# Tuning a helical minibinder against a DUF2642 protein

The starting design is an 88-residue minibinder that rests its first and fourth helices against a DUF2642 domain-containing protein from Bacillaceae.

Target sequence: MTKEIKIDNKKGGKKMNYDLFIVLSGLLGRTVTVSTDFAPVTGILSSIQFDYIVINEAAGTVVFVPTLAINSVREPI

Starting binder: SAEVLKKLLARTVKLVDKVDDGEPDQKGLVKTADDIIKAAKNPEDKKKAEEVKKIIEEMAKVGNNDKDKLRDLAVDDIRIVIDMLNAQ

The predicted pose of the binder on its target:
């Protein structure tokens, strides 16, 4: 089942949606698709940091995605 | 275990939301710090858990006198719990 969780992480006066970390913690070690204002990133969620996450793409590329840049997170089916 | 830490992360996030709302729950923060200490199974995690407790003590000293510092301290609590979760 594919569920998309939309994240309101837009920075305005240092506001951040900390619920993002609850969502990400449940997905640690799993394959996710992270939507940004640019190209989406798909791969294994290998690390969660407060300011960024680490996605290991199937091709071997390691992508660092700033947490404030995340629009949504889903598990592909 | 990772499942205990995920639940404690969720509790910490909700407590930080209360700090952002201007209604910090100091008793809840202290209880959560104690539970994080109990969940720590190795010396590295115990060190991190004790750091969370010290930060909560500093939050009590700051109180409502510096809302930005209080929020930064509360964010540090989240960072440390995330670090513990990543180490699992």
């Amino acid at each position: 089942m594919t569920k998309e969780i939309k994240i309101d992480n837009k920075k305005g006066g240092k506001k951040m949606n900390y619920d993002l970390f609850i969502v990400l913690s449940g997905l640690l070690g799993r394959t996710v698709t992270v939507s940004t204002d640019f190209a989406p990133v798909t791969g294994i969620l290998s690390s969660i940091q407060f300011d960024y996450i680490v996605i290991n793409e199937a091709a071997g590329t390691v992508v660092f995605v700033p947490t404030l840049a995340i629009n949504s997170v889903r598990e592909p089916i | 275990s990772a499942e205990v830490l995920k639940k404690l992360l969720a509790r910490t996030v909700k407590l930080v939301d209360k700090v952002d709302d201007g209604e910090p729950d100091q008793k809840g923060l202290v209880k959560t710090a104690d539970d994080i200490i109990k969940a720590a199974k190795n010396p590295e995690d115990k060190k991190k858990a004790e750091e969370v407790k010290k930060i909560i003590e500093e939050m009590a000293k700051v109180g409502n006198n510096d809302k930005d510092k209080l929020r930064d301290l509360a964010v540090d609590d989240i960072r440390i719990v995330i670090d513990m979760l990543n180490a699992q």

Binder helix 1 lies along a target helix. Its K6 meets target S25, L9 meets F21, and A10, V13 and V16 together cover target Y18 and I22. Binder D17 sits near target D19.

On helix 4, V75 and I78 lean on target Y18 and F50, while R79 lies against F50 and forms a salt bridge with target D51. Farther along, binder I82 contacts target F21 and I48, L85 reaches S25, and N86 hydrogen-bonds to the I48 backbone.

All structures and binding changes here are computed predictions, not measurements.

## The surface around target Y18, F21 and I48

The starting design is the first template, the design that each variant is built from and compared with. V75E leaves computed binding about level. Glutamate keeps valine's contacts with target Y18 and F50 and hydrogen-bonds to Y18, while binder K6 gains a hydrogen bond to the target S25 backbone. The cost of partly burying a charge may cancel these gains, and V75 stays.

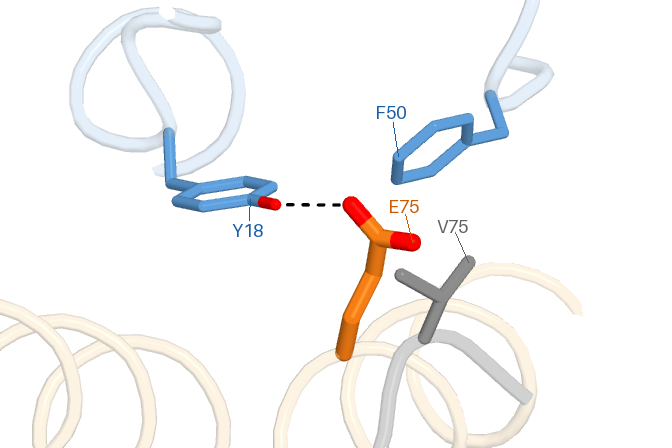
V75E beside target Y18 and F50, with the old side chain in gray, the new one in orange and target residues in blue. These views use one predicted model apiece and draw its polar contacts as dashes; only those that persist from model to model count as bonds in the text.

With I82W, predicted affinity decreases sharply. Isoleucine fits against target F21 and I48, whereas the tryptophan variant cannot be placed reliably. Its large double ring probably needs more room than this spot offers.

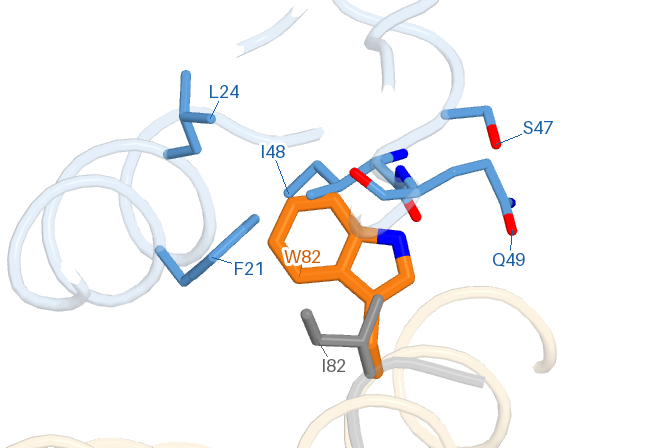
I82W laid onto the template's pose, with target F21, I48 and their neighbors.

A10L scores below the template. Alanine's methyl group rests on target I22, and with leucine the binding pose becomes uncertain. The helices may approach too closely here for a larger side chain.

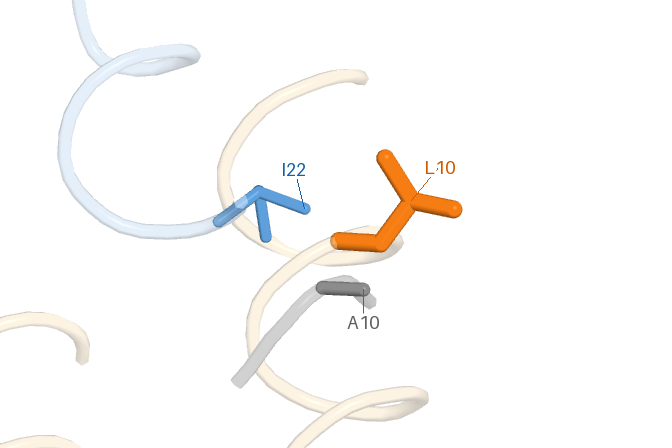
A10L next to target I22.

N86W is expected to reduce affinity. It removes the amide that hydrogen-bonds to the backbone of target I48. Losing that bond or adding bulk could be responsible, but there is no dependable pose to tell which.

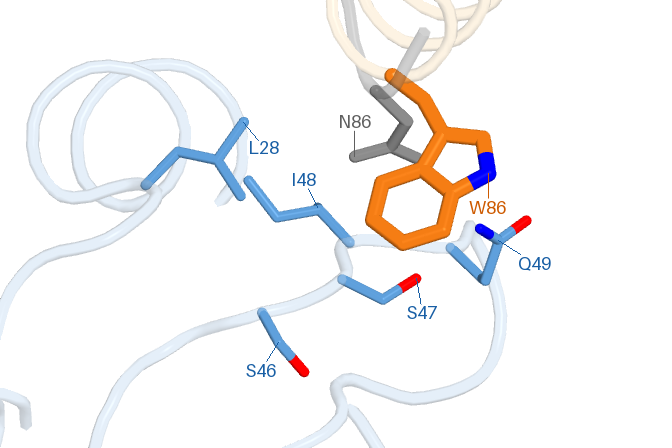
N86W with target L28 and S46 through Q49.

Computed binding goes down with V75M. A compact valine against target Y18 and F50 gives way to a long, flexible chain, and the binder's placement becomes doubtful, leaving the cause unclear.

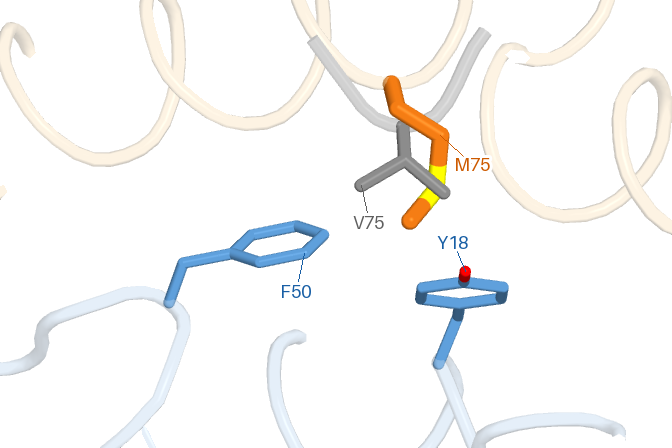
V75M beside target Y18 and F50.

At the same position, V75L scores about even with the template. Leucine holds on to target Y18 but loses F50, and binder I78 slips off Y18. Those contacts seem to be negotiable, though the edit offers no advantage and is not kept.

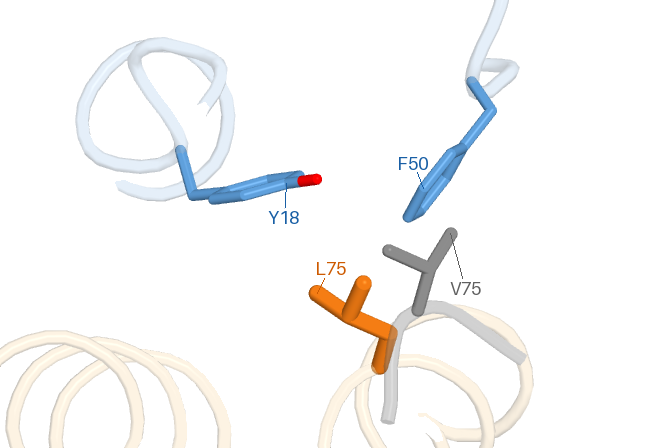
V75L beside target Y18 and F50.

On helix 1, L9Q sends computed binding far down. Leucine covers the ring of target F21, and the glutamine variant has no trustworthy pose. A polar amide is likely a poor substitute for hydrocarbon against this nonpolar ring.

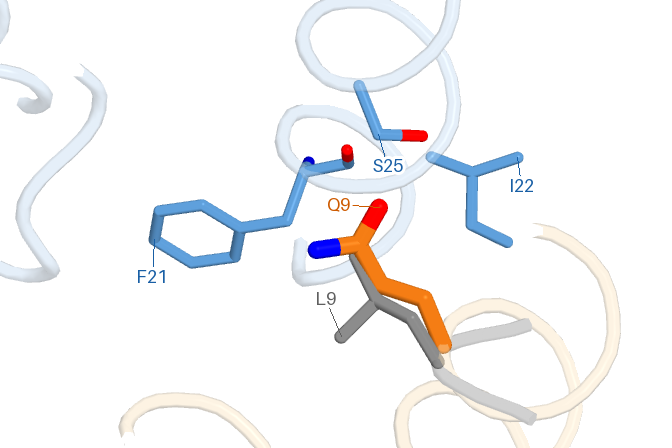
L9Q laid onto the template's pose, with target F21, I22 and S25.

With I82L, predicted affinity increases greatly. Leucine touches the same target residues, F21 and I48, while binder N86 gains contact with target S47 and binder I78 leaves target Y18. Leucine is the same size as isoleucine but branches one carbon farther from the backbone, so a better match of shape is the likely explanation. This variant becomes the template.

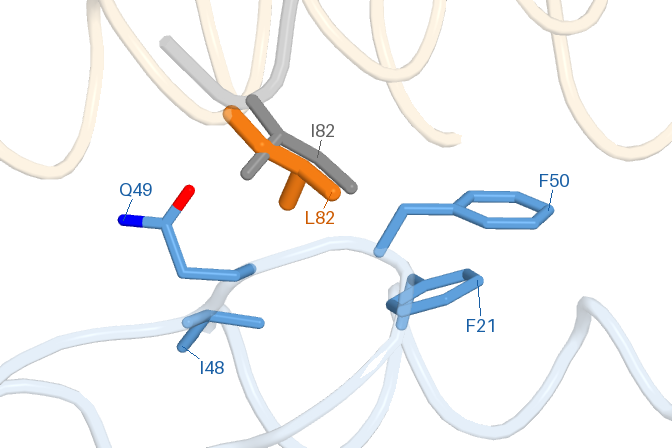
I82L among target F21, I48, Q49 and F50.

## Along the target helix and across to D51

L85I scores below the new template. Leucine only grazes target S25 and L28, and isoleucine retains just the light touch on L28, although binder K6 gains a hydrogen bond to the S25 backbone. These contacts do little to explain the drop; isoleucine's weaker preference for helices may contribute.

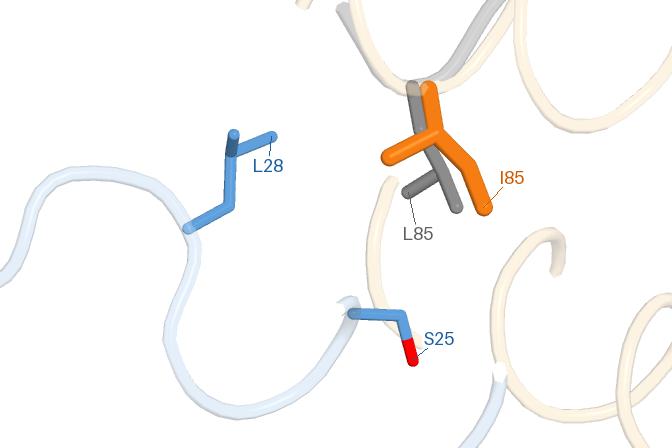
L85I near target S25 and L28.

D17N is expected to enhance affinity. Aspartate puts a negative charge beside the equally negative target D19, whereas asparagine, similar in shape but neutral, hydrogen-bonds to it. Trading repulsion for attraction plausibly accounts for the gain, and the starting design's salt bridge between binder R79 and target D51 also reappears. The template now carries both I82L and D17N.

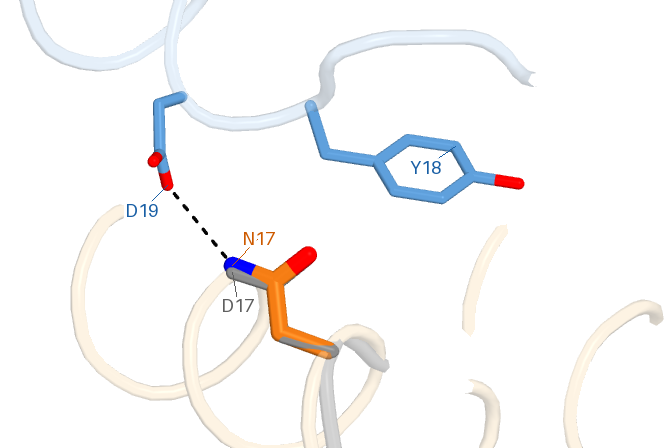
D17N beside target Y18 and D19.

Predicted affinity decreases steeply with A10I. Isoleucine touches target I22 just as alanine does, so the contacts alone give no reason. Together with A10L, the result suggests that this position has little room to spare.

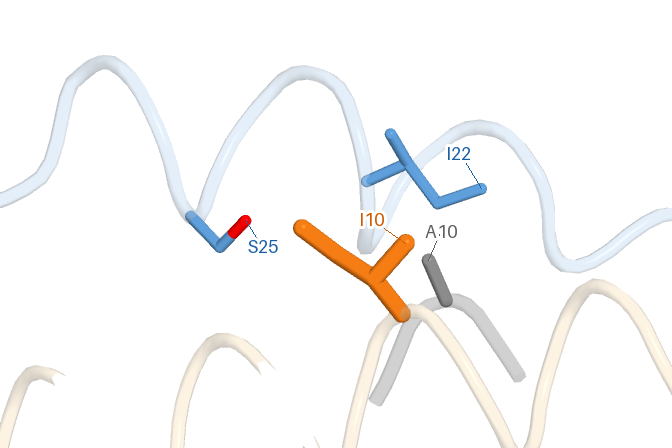
A10I with target I22 and S25.

R79W scores far below the template. Tryptophan still lies against target F50 but cannot replace arginine's salt bridge to D51, which is probably the main cost. Binder N86 also loses a hydrogen bond that it makes to target S47 in the template. A new hydrogen bond from binder R71 to the backbone of target M16, and renewed contact between binder I78 and target Y18, do not compensate.

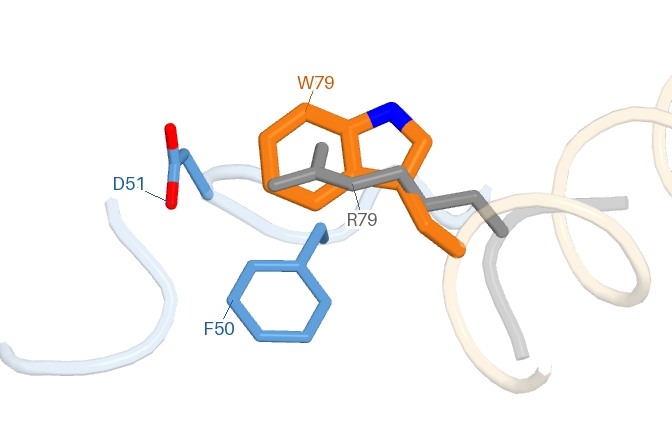
R79W beside target F50 and D51.

Computed binding goes down with N17I. Isoleucine gives up the hydrogen bond to target D19 and leans on Y18 instead. On helix 4, L82 picks up target Q49 and F50 and L85 settles on L28, but V75 leaves Y18 and N86 loses its bond to S47. A polar partner for D19 appears to be worth more than the added packing.

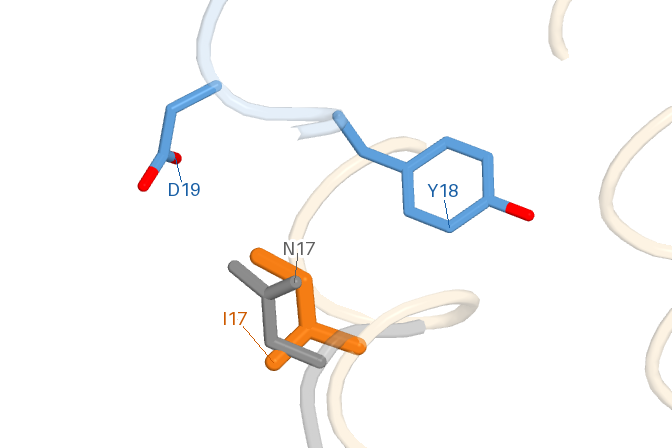
N17I beside target Y18 and D19.

## Target S25 and the Y18 patch

K6Y is expected to reduce affinity. Tyrosine rests on target S25 as lysine does, and binder I78 gains contact with target F21. However, binder A10 parts from target I22, and the N86 hydrogen bond to target S47 disappears. The rigid ring may nudge the whole binder out of position.

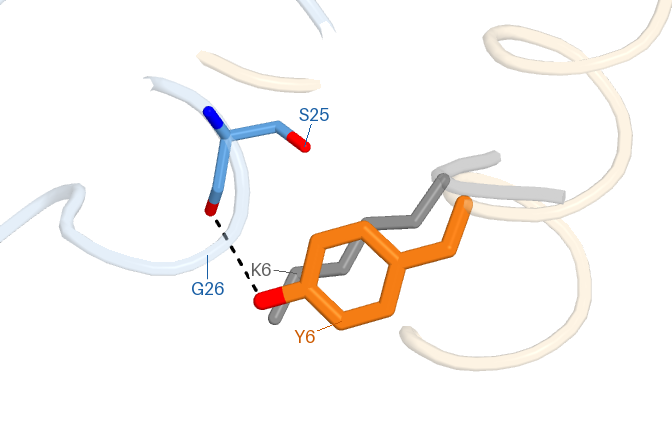
K6Y near target S25 and G26.

With V13R, computed binding goes down a long way. Valine nestles among target Y18, D19 and I22; arginine keeps Y18 and I22 and forms a salt bridge with D19. Around it, binder N17 loses its bond to D19, V75 leaves Y18, K6 shifts from S25 to I22, and L9 spreads onto Y18 and I22. Fitting a long, charged chain into this patch seems to cost much more than the salt bridge returns.

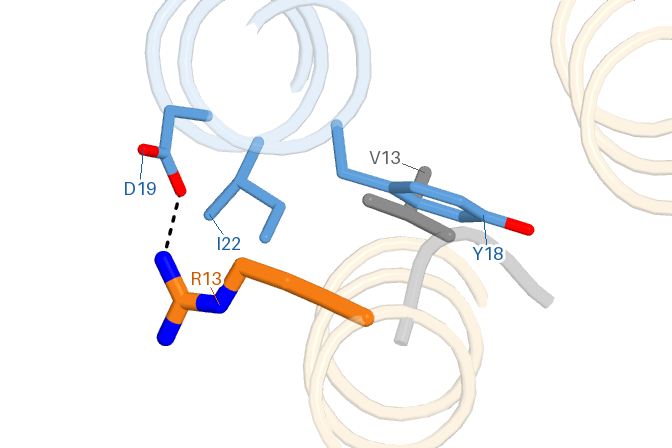
V13R among target Y18, D19 and I22.

I78P brings a large decrease in predicted affinity. Isoleucine sits against target F50, which proline hardly reaches. Binder R79 loses its salt bridge to target D51 and N86 its bond to S47, although binder R71 gains a hydrogen bond to target Y18. Proline lacks the backbone NH that a helix relies on, so it probably distorts helix 4.

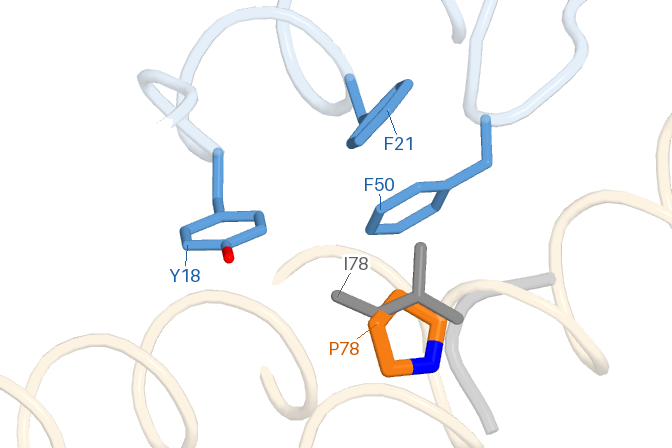
I78P with target Y18, F21 and F50.

K6N scores below the template. The shorter asparagine merely brushes target S25, suggesting that lysine's reach is useful here. Binder I78 and L82 gain contacts with target F21 and Q49, respectively, but N86 again loses its hydrogen bond to target S47.

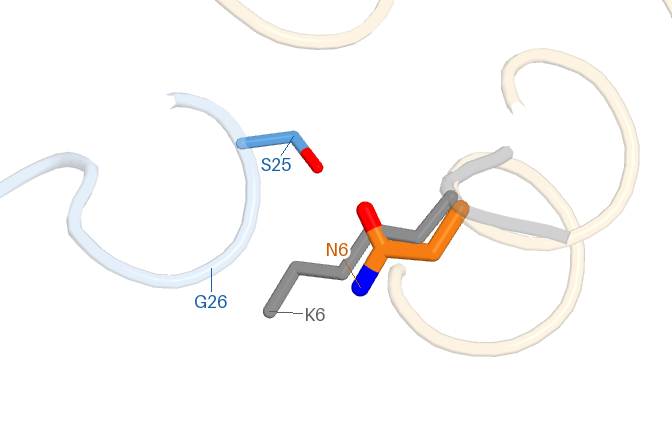
K6N near target S25 and G26.

## The whole interface

The best design of the series carries I82L and D17N. It scores far above the starting design, and its interface is predicted with confidence.

Final binder: SAEVLKKLLARTVKLVNKVDDGEPDQKGLVKTADDIIKAAKNPEDKKKAEEVKKIIEEMAKVGNNDKDKLRDLAVDDIRIVLDMLNAQ

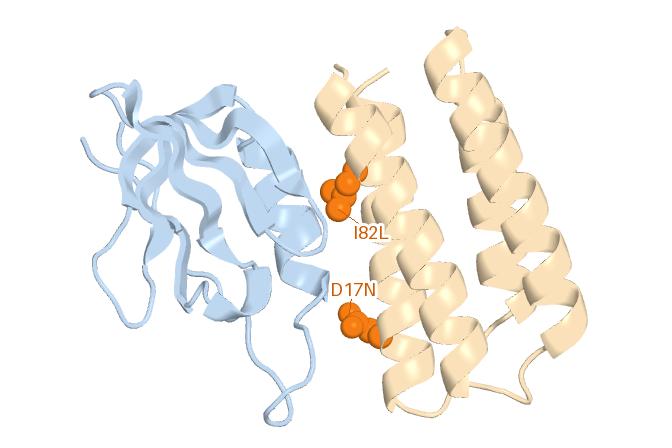
The final complex, with the target in pale blue, the binder in pale orange and the I82L and D17N side chains as orange spheres.

The predictions favor closely fitted nonpolar side chains over target Y18, F21, I22, I48 and F50. On the binder, that means leucine at 9 and 82, a small alanine at 10, a compact valine at 13 and isoleucine in an unbroken helix at 78. Position 75 is more forgiving, with valine, leucine and glutamate about equal, though methionine falls short.

Around that core, the predictions prefer a neutral hydrogen-bond donor at binder position 17 for target D19, arginine at 79 for target D51, and asparagine at 86 for the target strand at S47 and I48. Binder K6 and L85 outscore the replacements tried. The changes to avoid are extra bulk at 10, 82 or 86, a polar or charged side chain at 9 or 13, a negative charge facing target D19, and proline within helix 4.